# Nanobody design against a Sphingomonas DUF4170 domain-containing protein

Target: MSKMHLVFGGRVSDPQTLDFVDLKEVDLVGLFPDYESAEKAWRAAAQRTVDDAEMKYVVVPLHRLLEPELK

Starting nanobody, numbered sequentially along the chain: QVQLVEYGGGSVQAGGYLRLSCVASGSTSSIILDGWYRQAPGKERELVASILLGIVAVYADSVKGRFTISRDNAKNTVYLQMNSLKPEDTAVYYCAAGSDPFKGYPYWGQGTQVTVSS

In silico complex, binder last:
């Protein structure tokens, strides 16, 4: 079973949401084979934008998109 | 508010193909997650395909290699290409959309019937 994790981010209208201001400017950081490598990439992206409170990055495990046993 | 409308359902023989479309309208700028669910009579609704950011797609095992989800951002339209159809694929197919992959799908279409006869 693939445990790929996607890291992406961009400018959001509310830091507590994923309402990106412009989807064409979303930063697709990459796909990573495990959570550890994804977290390192996420942290690097967050550090690069630490002075911009409107930039938000997330890690999404791809298997969560289907919920492995239910849904 | 977001409205989703499915198109392209119908009847085909086993081994055939169909392409479903889901056209989104309204306040669609925050939608990043799209999915196709199906529900056969007497069964629970199941997610068959999902696509994030119009780029990263995942599939239920039962449809892998036969179904392809895609998104045309310019048209606010999500597609499900269904090849090598089987009678077991007979169901009402629903498109769904959301803005947060951790919160699921708040928006749903009305569904379109797909019937695959042997």
């Amino acid at each position: 079973m693939s445990k790929m994790h996607l890291v992406f981010g961009g400018r959001v209208s509310d830091p507590q949401t994923l309402d990106f201001v412009d989807l064409k400017e979303v930063d697709l950081v990459g796909l990573f084979p495990d959570y550890e490598s994804a977290e390192k990439a996420w942290r690097a992206a967050a550090q690069r934008t630490v002075d911009d409170a409107e930039m938000k990055y997330v890690v999404v495990p791809l298997h969560r998109l289907l919920e492995p046993e239910l849904k | 508010q977001v409205q989703l409308v499915e198109y392209g359902g119908g009847s085909v023989q086993a081994g055939g193909y169909l392409r479903l479309s889901c056209v989104a309208s309204g306040s669609t700028s925050s939608i990043i997650l799209d999915g196709w669910y199906r529900q056969a009579p007497g069964k629970e609704r199941e997610l068959v395909a999902s696509i994030l950011l119009g780029i990263v797609a995942v599939y239920a095992d039962s449809v892998k290699g036969r179904f392809t989800i895609s998104r045309d951002n310019a048209k606010n339209t999500v597609y499900l290409q269904m090849n090598s159809l089987k009678p077991e694929d007979t169901a009402v197919y629903y498109c769904a959309a959301g803005s947060d992959p951790f919160k699921g799908y708040p928006y749903w279409g009305q569904g379109t019937q797909v019937t695959v006869s042997s």

All structures and outcomes here are computed predictions, with no affinity measurements behind them.

## Step 1: V56F+Y59H+F102W

V56F+Y59H+F102W is superior by the score and becomes the baseline. In CDR2, Phe56 keeps the valine's contact with target Leu6 and trades Leu62 for Leu28 and Leu31, while binder Ile55 loses its packing on Leu28. His59, like the tyrosine, only grazes target Leu66.

In CDR3, Phe102 lay against target Val60, Pro61 and Arg64, with a backbone hydrogen bond to Arg64. Trp102 instead covers the target's Val58, Val59 and Val60. Larger aromatic surfaces plausibly suit these hydrophobic strands, but this step cannot apportion the credit.

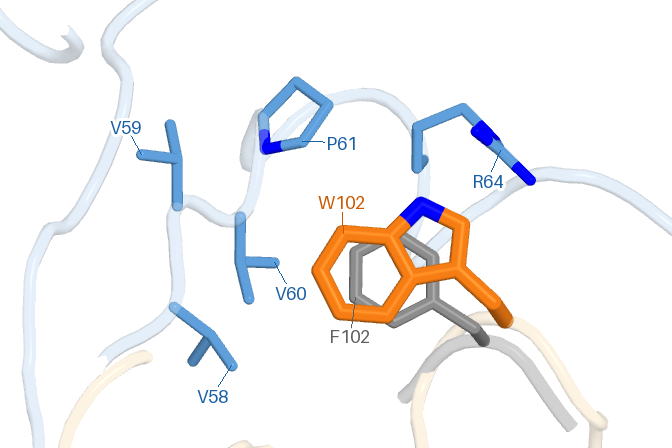
F102W beside target Val58, Val59, Val60, Pro61 and Arg64, with the old side chain gray, the new one orange and target residues blue. These views use one predicted model apiece and draw its polar contacts as dashes; the description keeps to bonds found in a majority of the models.

## Step 2: S50R+L53F+F56K

By the score, S50R+L53F+F56K is far inferior, and it has no reliable pose. These CDR2 positions had all faced hydrophobic target residues: Ser50 on Leu65, Leu53 on Phe8, and Phe56 on Leu6, Leu28 and Leu31. Placing charges there is probably costly, and the new ring at 53 may add crowding.

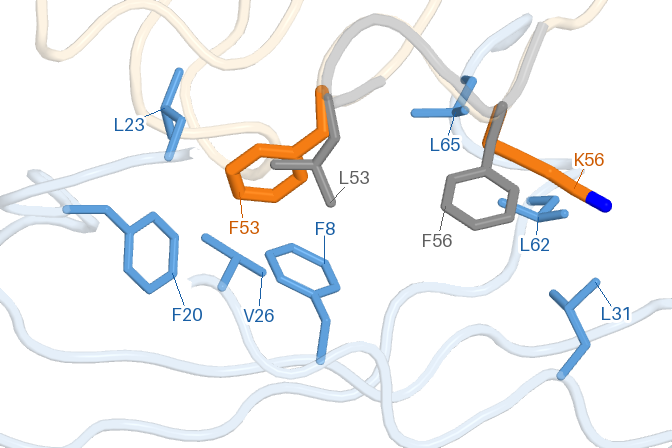
F56K and L53F overlaid on the baseline pose, near target Phe8, Leu31, Leu62 and Leu65.

## Step 3: P101V+W102A

P101V+W102A is far inferior by the score. The model cannot place this variant with confidence. In the baseline, CDR3's Pro101 rests on target Val60 and Trp102 covers Val58 through Val60. Alanine removes most of that cover while valine relaxes the proline's backbone constraint, so either could be responsible.

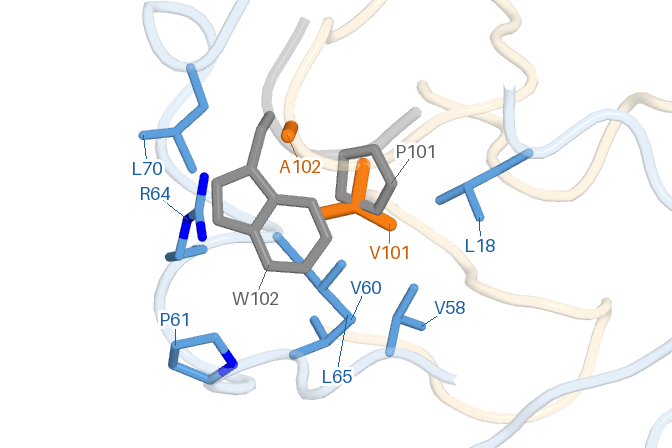
P101V+W102A near target Leu18, Val58, Val60 and Leu70.

## Step 4: S29T+S99R

The score rates S29T+S99R superior, and both mutations are carried forward. Thr29 in CDR1 brushes target Leu23 as well as the Phe20 that serine reached, and binder Ile32 gains packing on Leu23. Arg99 in CDR3 remains only lightly in touch with target Leu18 and Asp19. Attraction to the aspartate might help, though no salt bridge is seen.

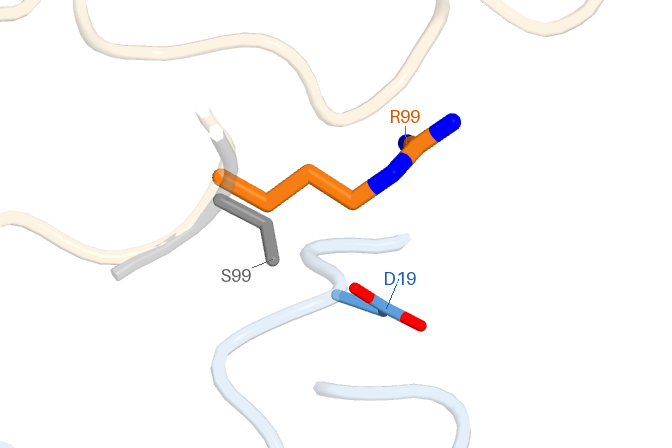
S99R beside target Asp19.

## Step 5: F56V

F56V comes out far inferior by the score. The CDR2 phenylalanine packs against target Leu6, Leu31 and Leu62 in this baseline, whereas valine reaches only Leu6. Elsewhere, binder Ile32, Leu52 and Trp102 lose target Leu23, Val60 and Val58 respectively, despite new contacts from Leu53 to target Val26 and Trp102 to Pro61. This isolated change suggests that the ring fills the leucine patch and helps seat the other loops.

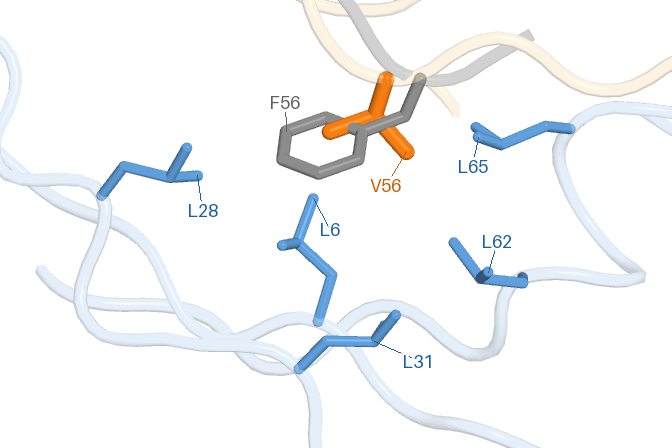
F56V among target Leu6, Leu28, Leu31, Leu62 and Leu65.

## Step 6: P101N

With P101N, the design is far inferior by the score and no dependable pose emerges. Pro101 had rested on target Val60. Asparagine puts a polar amide against that nonpolar surface and frees the CDR3 backbone, and either effect could explain the result.

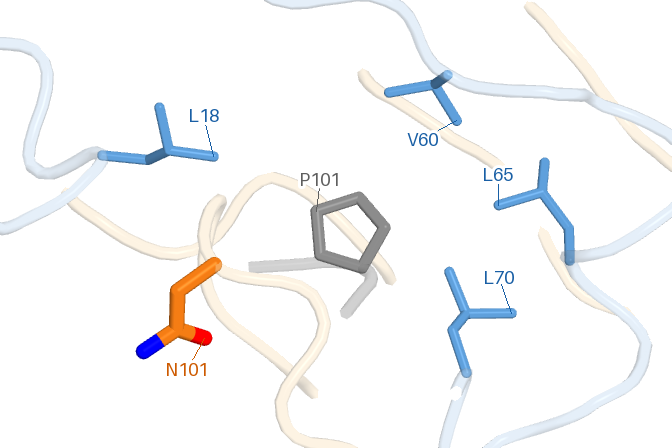
P101N overlaid on the baseline pose, near target Leu18, Val60, Leu65 and Leu70.

## Step 7: L52S+I55F+V58N

L52S+I55F+V58N is far inferior by the score, with its placement left uncertain. Within CDR2, Leu52 had contacted target Phe8, Val60 and Leu65, binder Val58 lay against Leu65 and Leu66, and Ile55 skimmed Leu28. Turning two hydrophobic contacts polar is the likeliest problem, although the phenylalanine's effect cannot be separated.

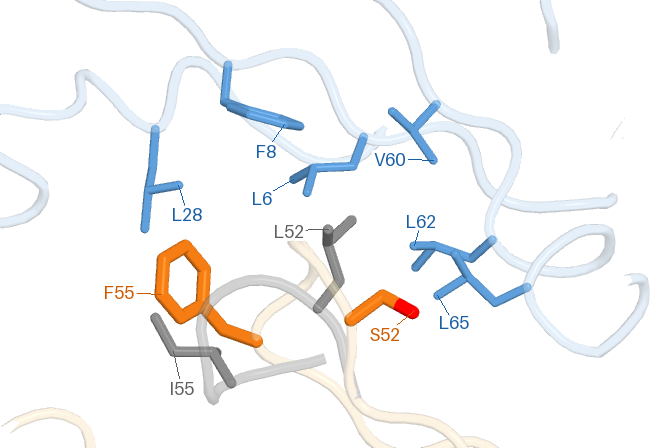
L52S and I55F overlaid on the baseline pose, near target Phe8, Leu28, Val60 and Leu65.

## Step 8: F56I+P101V+W102F

Judged by the score, F56I+P101V+W102F is far inferior. Ile56 keeps target Leu6 but loses Leu31 and Leu62, while Val101 retains the proline's contact with Val60. Phe102 holds target Val58 and Val60 and adds Leu18, but gives up the tryptophan's Val59 and Leu70. Binder Leu53 gains target Val26, and Leu52 loses Val60. All three replacements are hydrophobic, so size and shape appear to matter too.

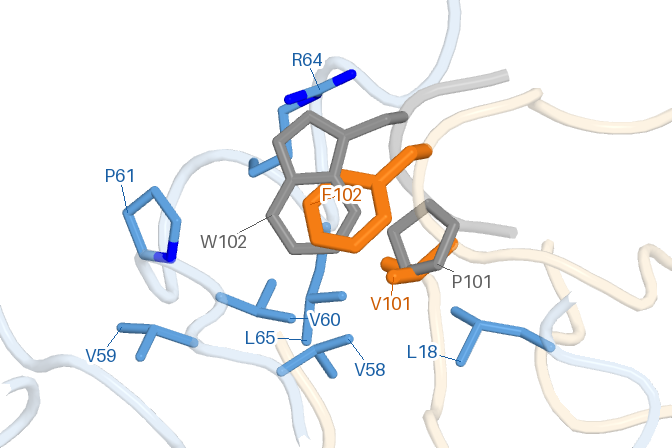
W102F and P101V near target Leu18, Val58, Val59 and Val60.

## Step 9: V58A

V58A is superior by the score, making it the new baseline. In CDR2, the valine touched target Leu65 and Leu66, while alanine touches only Leu66. Binder Ser50 also stops packing on Leu65. Lost contacts do not explain a gain, but a smaller side chain may let this target loop settle more comfortably.

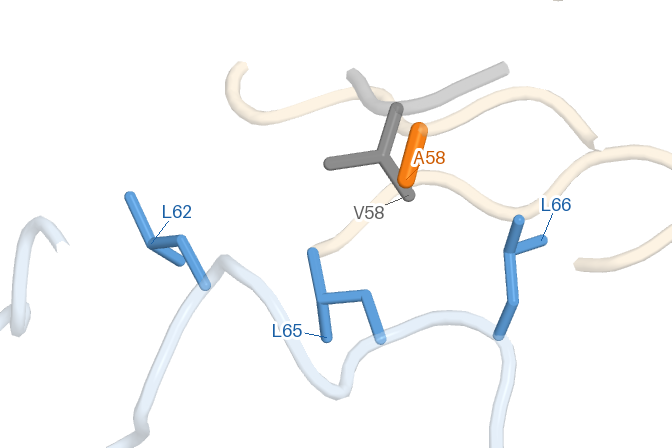
Binder V58A beside target Leu62, Leu65 and Leu66.

## Step 10: I32L+F56I+A58V

The score places I32L+F56I+A58V far inferior to the baseline. In CDR1, Leu32 keeps target Phe20 but exchanges Phe8 and Leu23 for Leu18. Ile56 merely grazes target Leu6, Leu62 and Leu65, replacing the ring's firm packing, and binder Val58 regains Leu65.

CDR3 shifts too. Pro101 loses a backbone hydrogen bond to target Leu70 and Asp100 leaves Leu18, while Pro101 gains Val60 and Trp102 gains a backbone hydrogen bond to Arg64. Steps 5 and 9 make positions 56 and 58 likely contributors, leaving the cost of I32L unknown.

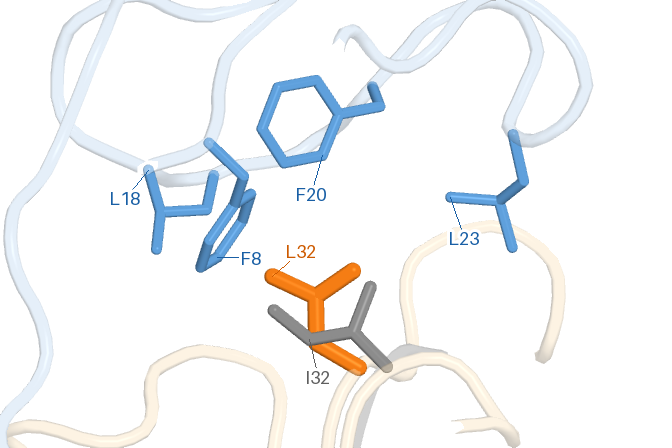
I32L among target Phe8, Leu18, Phe20 and Leu23.

## Step 11: L52I+L53G+R99K

L52I+L53G+R99K proves far inferior by the score and yields no trustworthy pose. In CDR2, Leu52 had packed against target Val60 and Leu65, and Leu53 against Phe8. Glycine removes the latter side chain entirely, and isoleucine reshapes the former. These seem likelier causes than the conservative swap at 99, which lay only lightly against target Leu18 and Asp19.

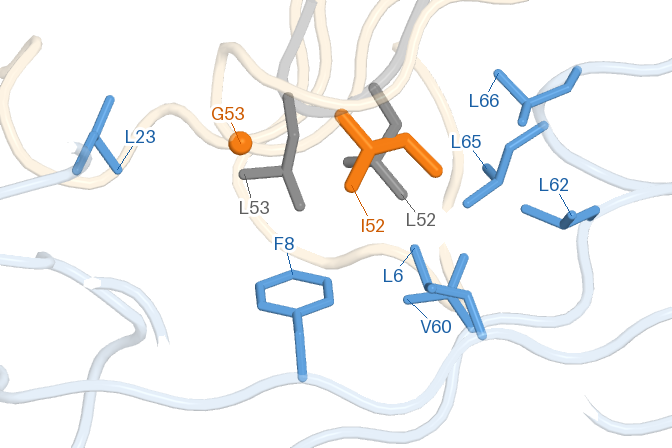
L52I and L53G near target Phe8, Val60 and Leu65.

## Step 12: T29S+R99K

T29S+R99K is about level by the score, so the baseline stays. Position 29 still brushes target Phe20 and Leu23, and position 99 still brushes Leu18 and Asp19. Both edge positions seem to tolerate conservative changes. Since serine is back at 29, the gain in step 4 may owe more to a long, positive side chain at 99, though that is not tested alone.

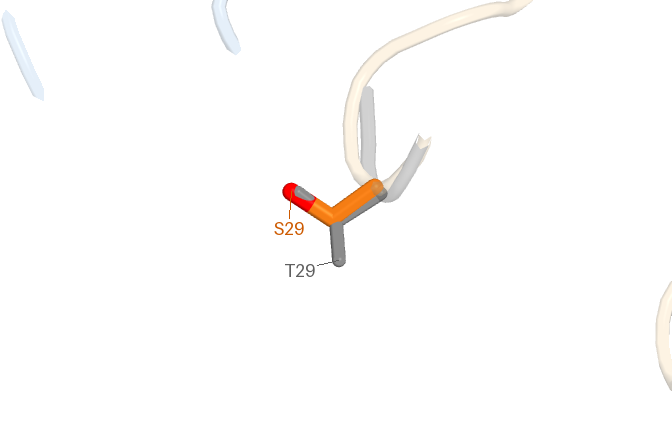
T29S, with no target residue close enough to be drawn.

## Step 13: L53I

By the score, L53I is inferior. This CDR2 residue keeps target Phe8 and adds Leu28, but binder Ile32 loses its own contact with Phe8. Branching closer to the backbone may disturb how the two binder residues share that ring.

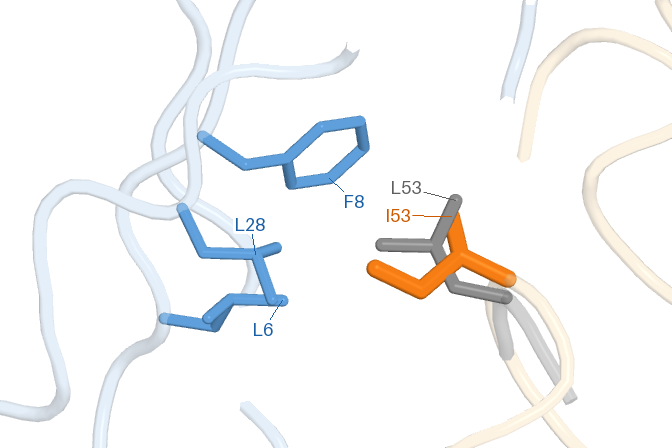
L53I beside target Leu6, Phe8 and Leu28.

## Step 14: H59I

H59I is roughly equal by the score and is not kept. Histidine and isoleucine both just graze target Leu66, suggesting that this CDR2 position is too peripheral for extra hydrophobicity to help.

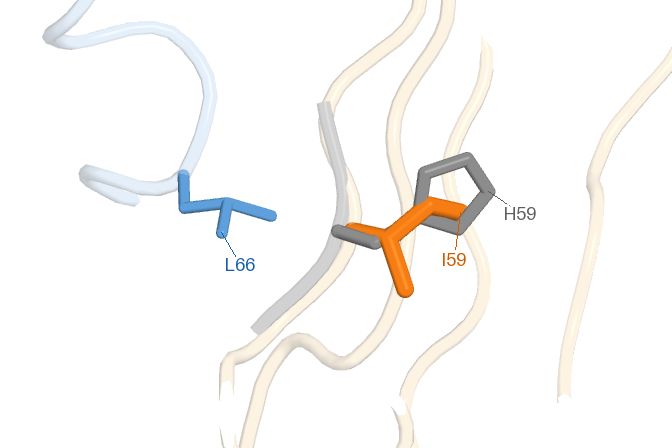
H59I beside target Leu66.

## Step 15: F56V

On the baseline containing Ala58, F56V is far inferior by the score. Valine contacts target Leu6, Leu62 and Leu65 but misses the Leu31 that phenylalanine reaches. Binder Pro101 loses both its packing and its backbone hydrogen bond with target Leu70, and Trp102 loses target Val58. New contacts from binder Ala58, Pro101 and Trp102 to target Leu65, Val60 and Pro61 respectively do not compensate. As in step 5, the ring appears to support the fit well beyond CDR2.

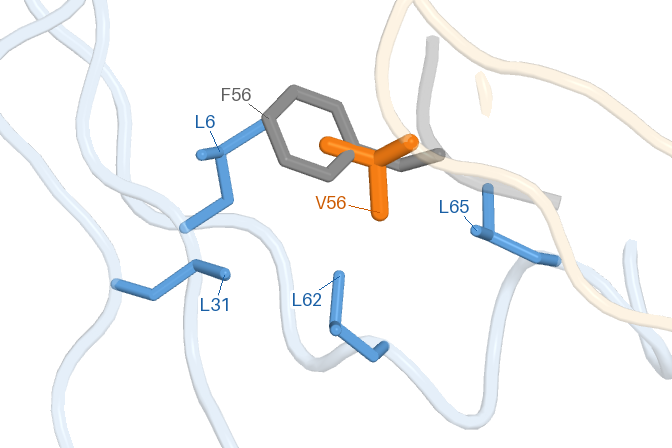
F56V among target Leu6, Leu31, Leu62 and Leu65.

## Step 16: S50K+A58L

S50K+A58L is far inferior by the score, and the model finds no convincing pose. In CDR2, Ser50 had hydrogen-bonded to the backbone of target Leu65, with Ala58 against Leu66. Both replacements add bulk beside the same loop and lysine adds charge, so crowding or charge burial are plausible causes.

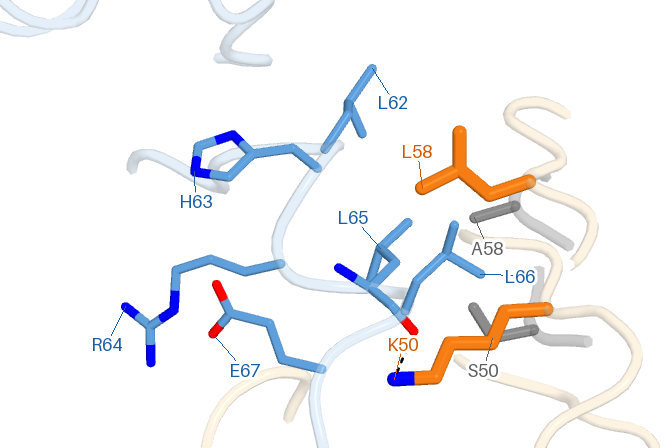
S50K+A58L near target Leu62, Arg64, Leu65 and Leu66.

## The resulting design

The best design comes from step 9 and carries S29T+V56F+V58A+Y59H+S99R+F102W. It is far superior to the start by the score, with a confidently predicted interface.

Final sequence: QVQLVEYGGGSVQAGGYLRLSCVASGSTTSIILDGWYRQAPGKERELVASILLGIFAAHADSVKGRFTISRDNAKNTVYLQMNSLKPEDTAVYYCAAGRDPWKGYPYWGQGTQVTVSS

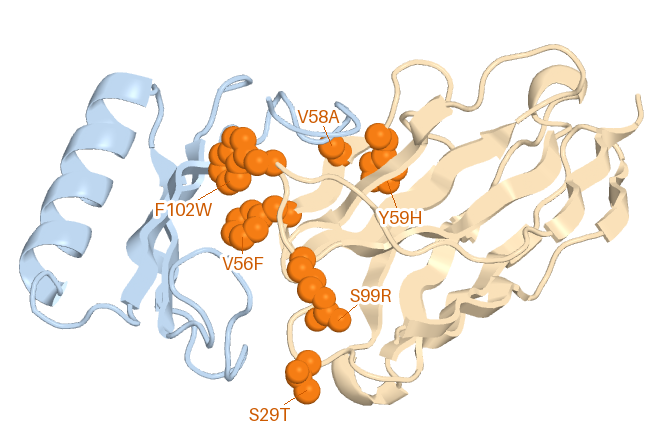
The whole final complex, with the target pale blue, the binder pale orange and side chains that differ from the start as orange spheres.

## What this target wants from a binder

The predictions favor closely fitted hydrophobic side chains. The clearest case is Phe56 against target Leu6, Leu31 and Leu62, where every smaller aliphatic replacement appears in a much poorer design. Binder Ile32 and Leu53 share target Phe8, with Ile32 also covering Phe20 and Leu23, and Leu52 bridges target Val60 and Leu65.

In CDR3, the models favor Pro101, which packs on target Leu70 and hydrogen-bonds to its backbone. Trp102 covers target Val58 through Val60, Leu70 and Lys71, although its contribution is never isolated.

Beside target Leu65 and Leu66, the predicted preference is for small residues: Ser50 for its hydrogen bond and Ala58 for light packing next to framework Leu47. Positions 29 and 59 look tolerant, and either arginine or lysine appears to suit 99. The predictions argue against charged or polar replacements at the hydrophobic contacts, added bulk at 50 or 58, and assuming that leucine and isoleucine are interchangeable.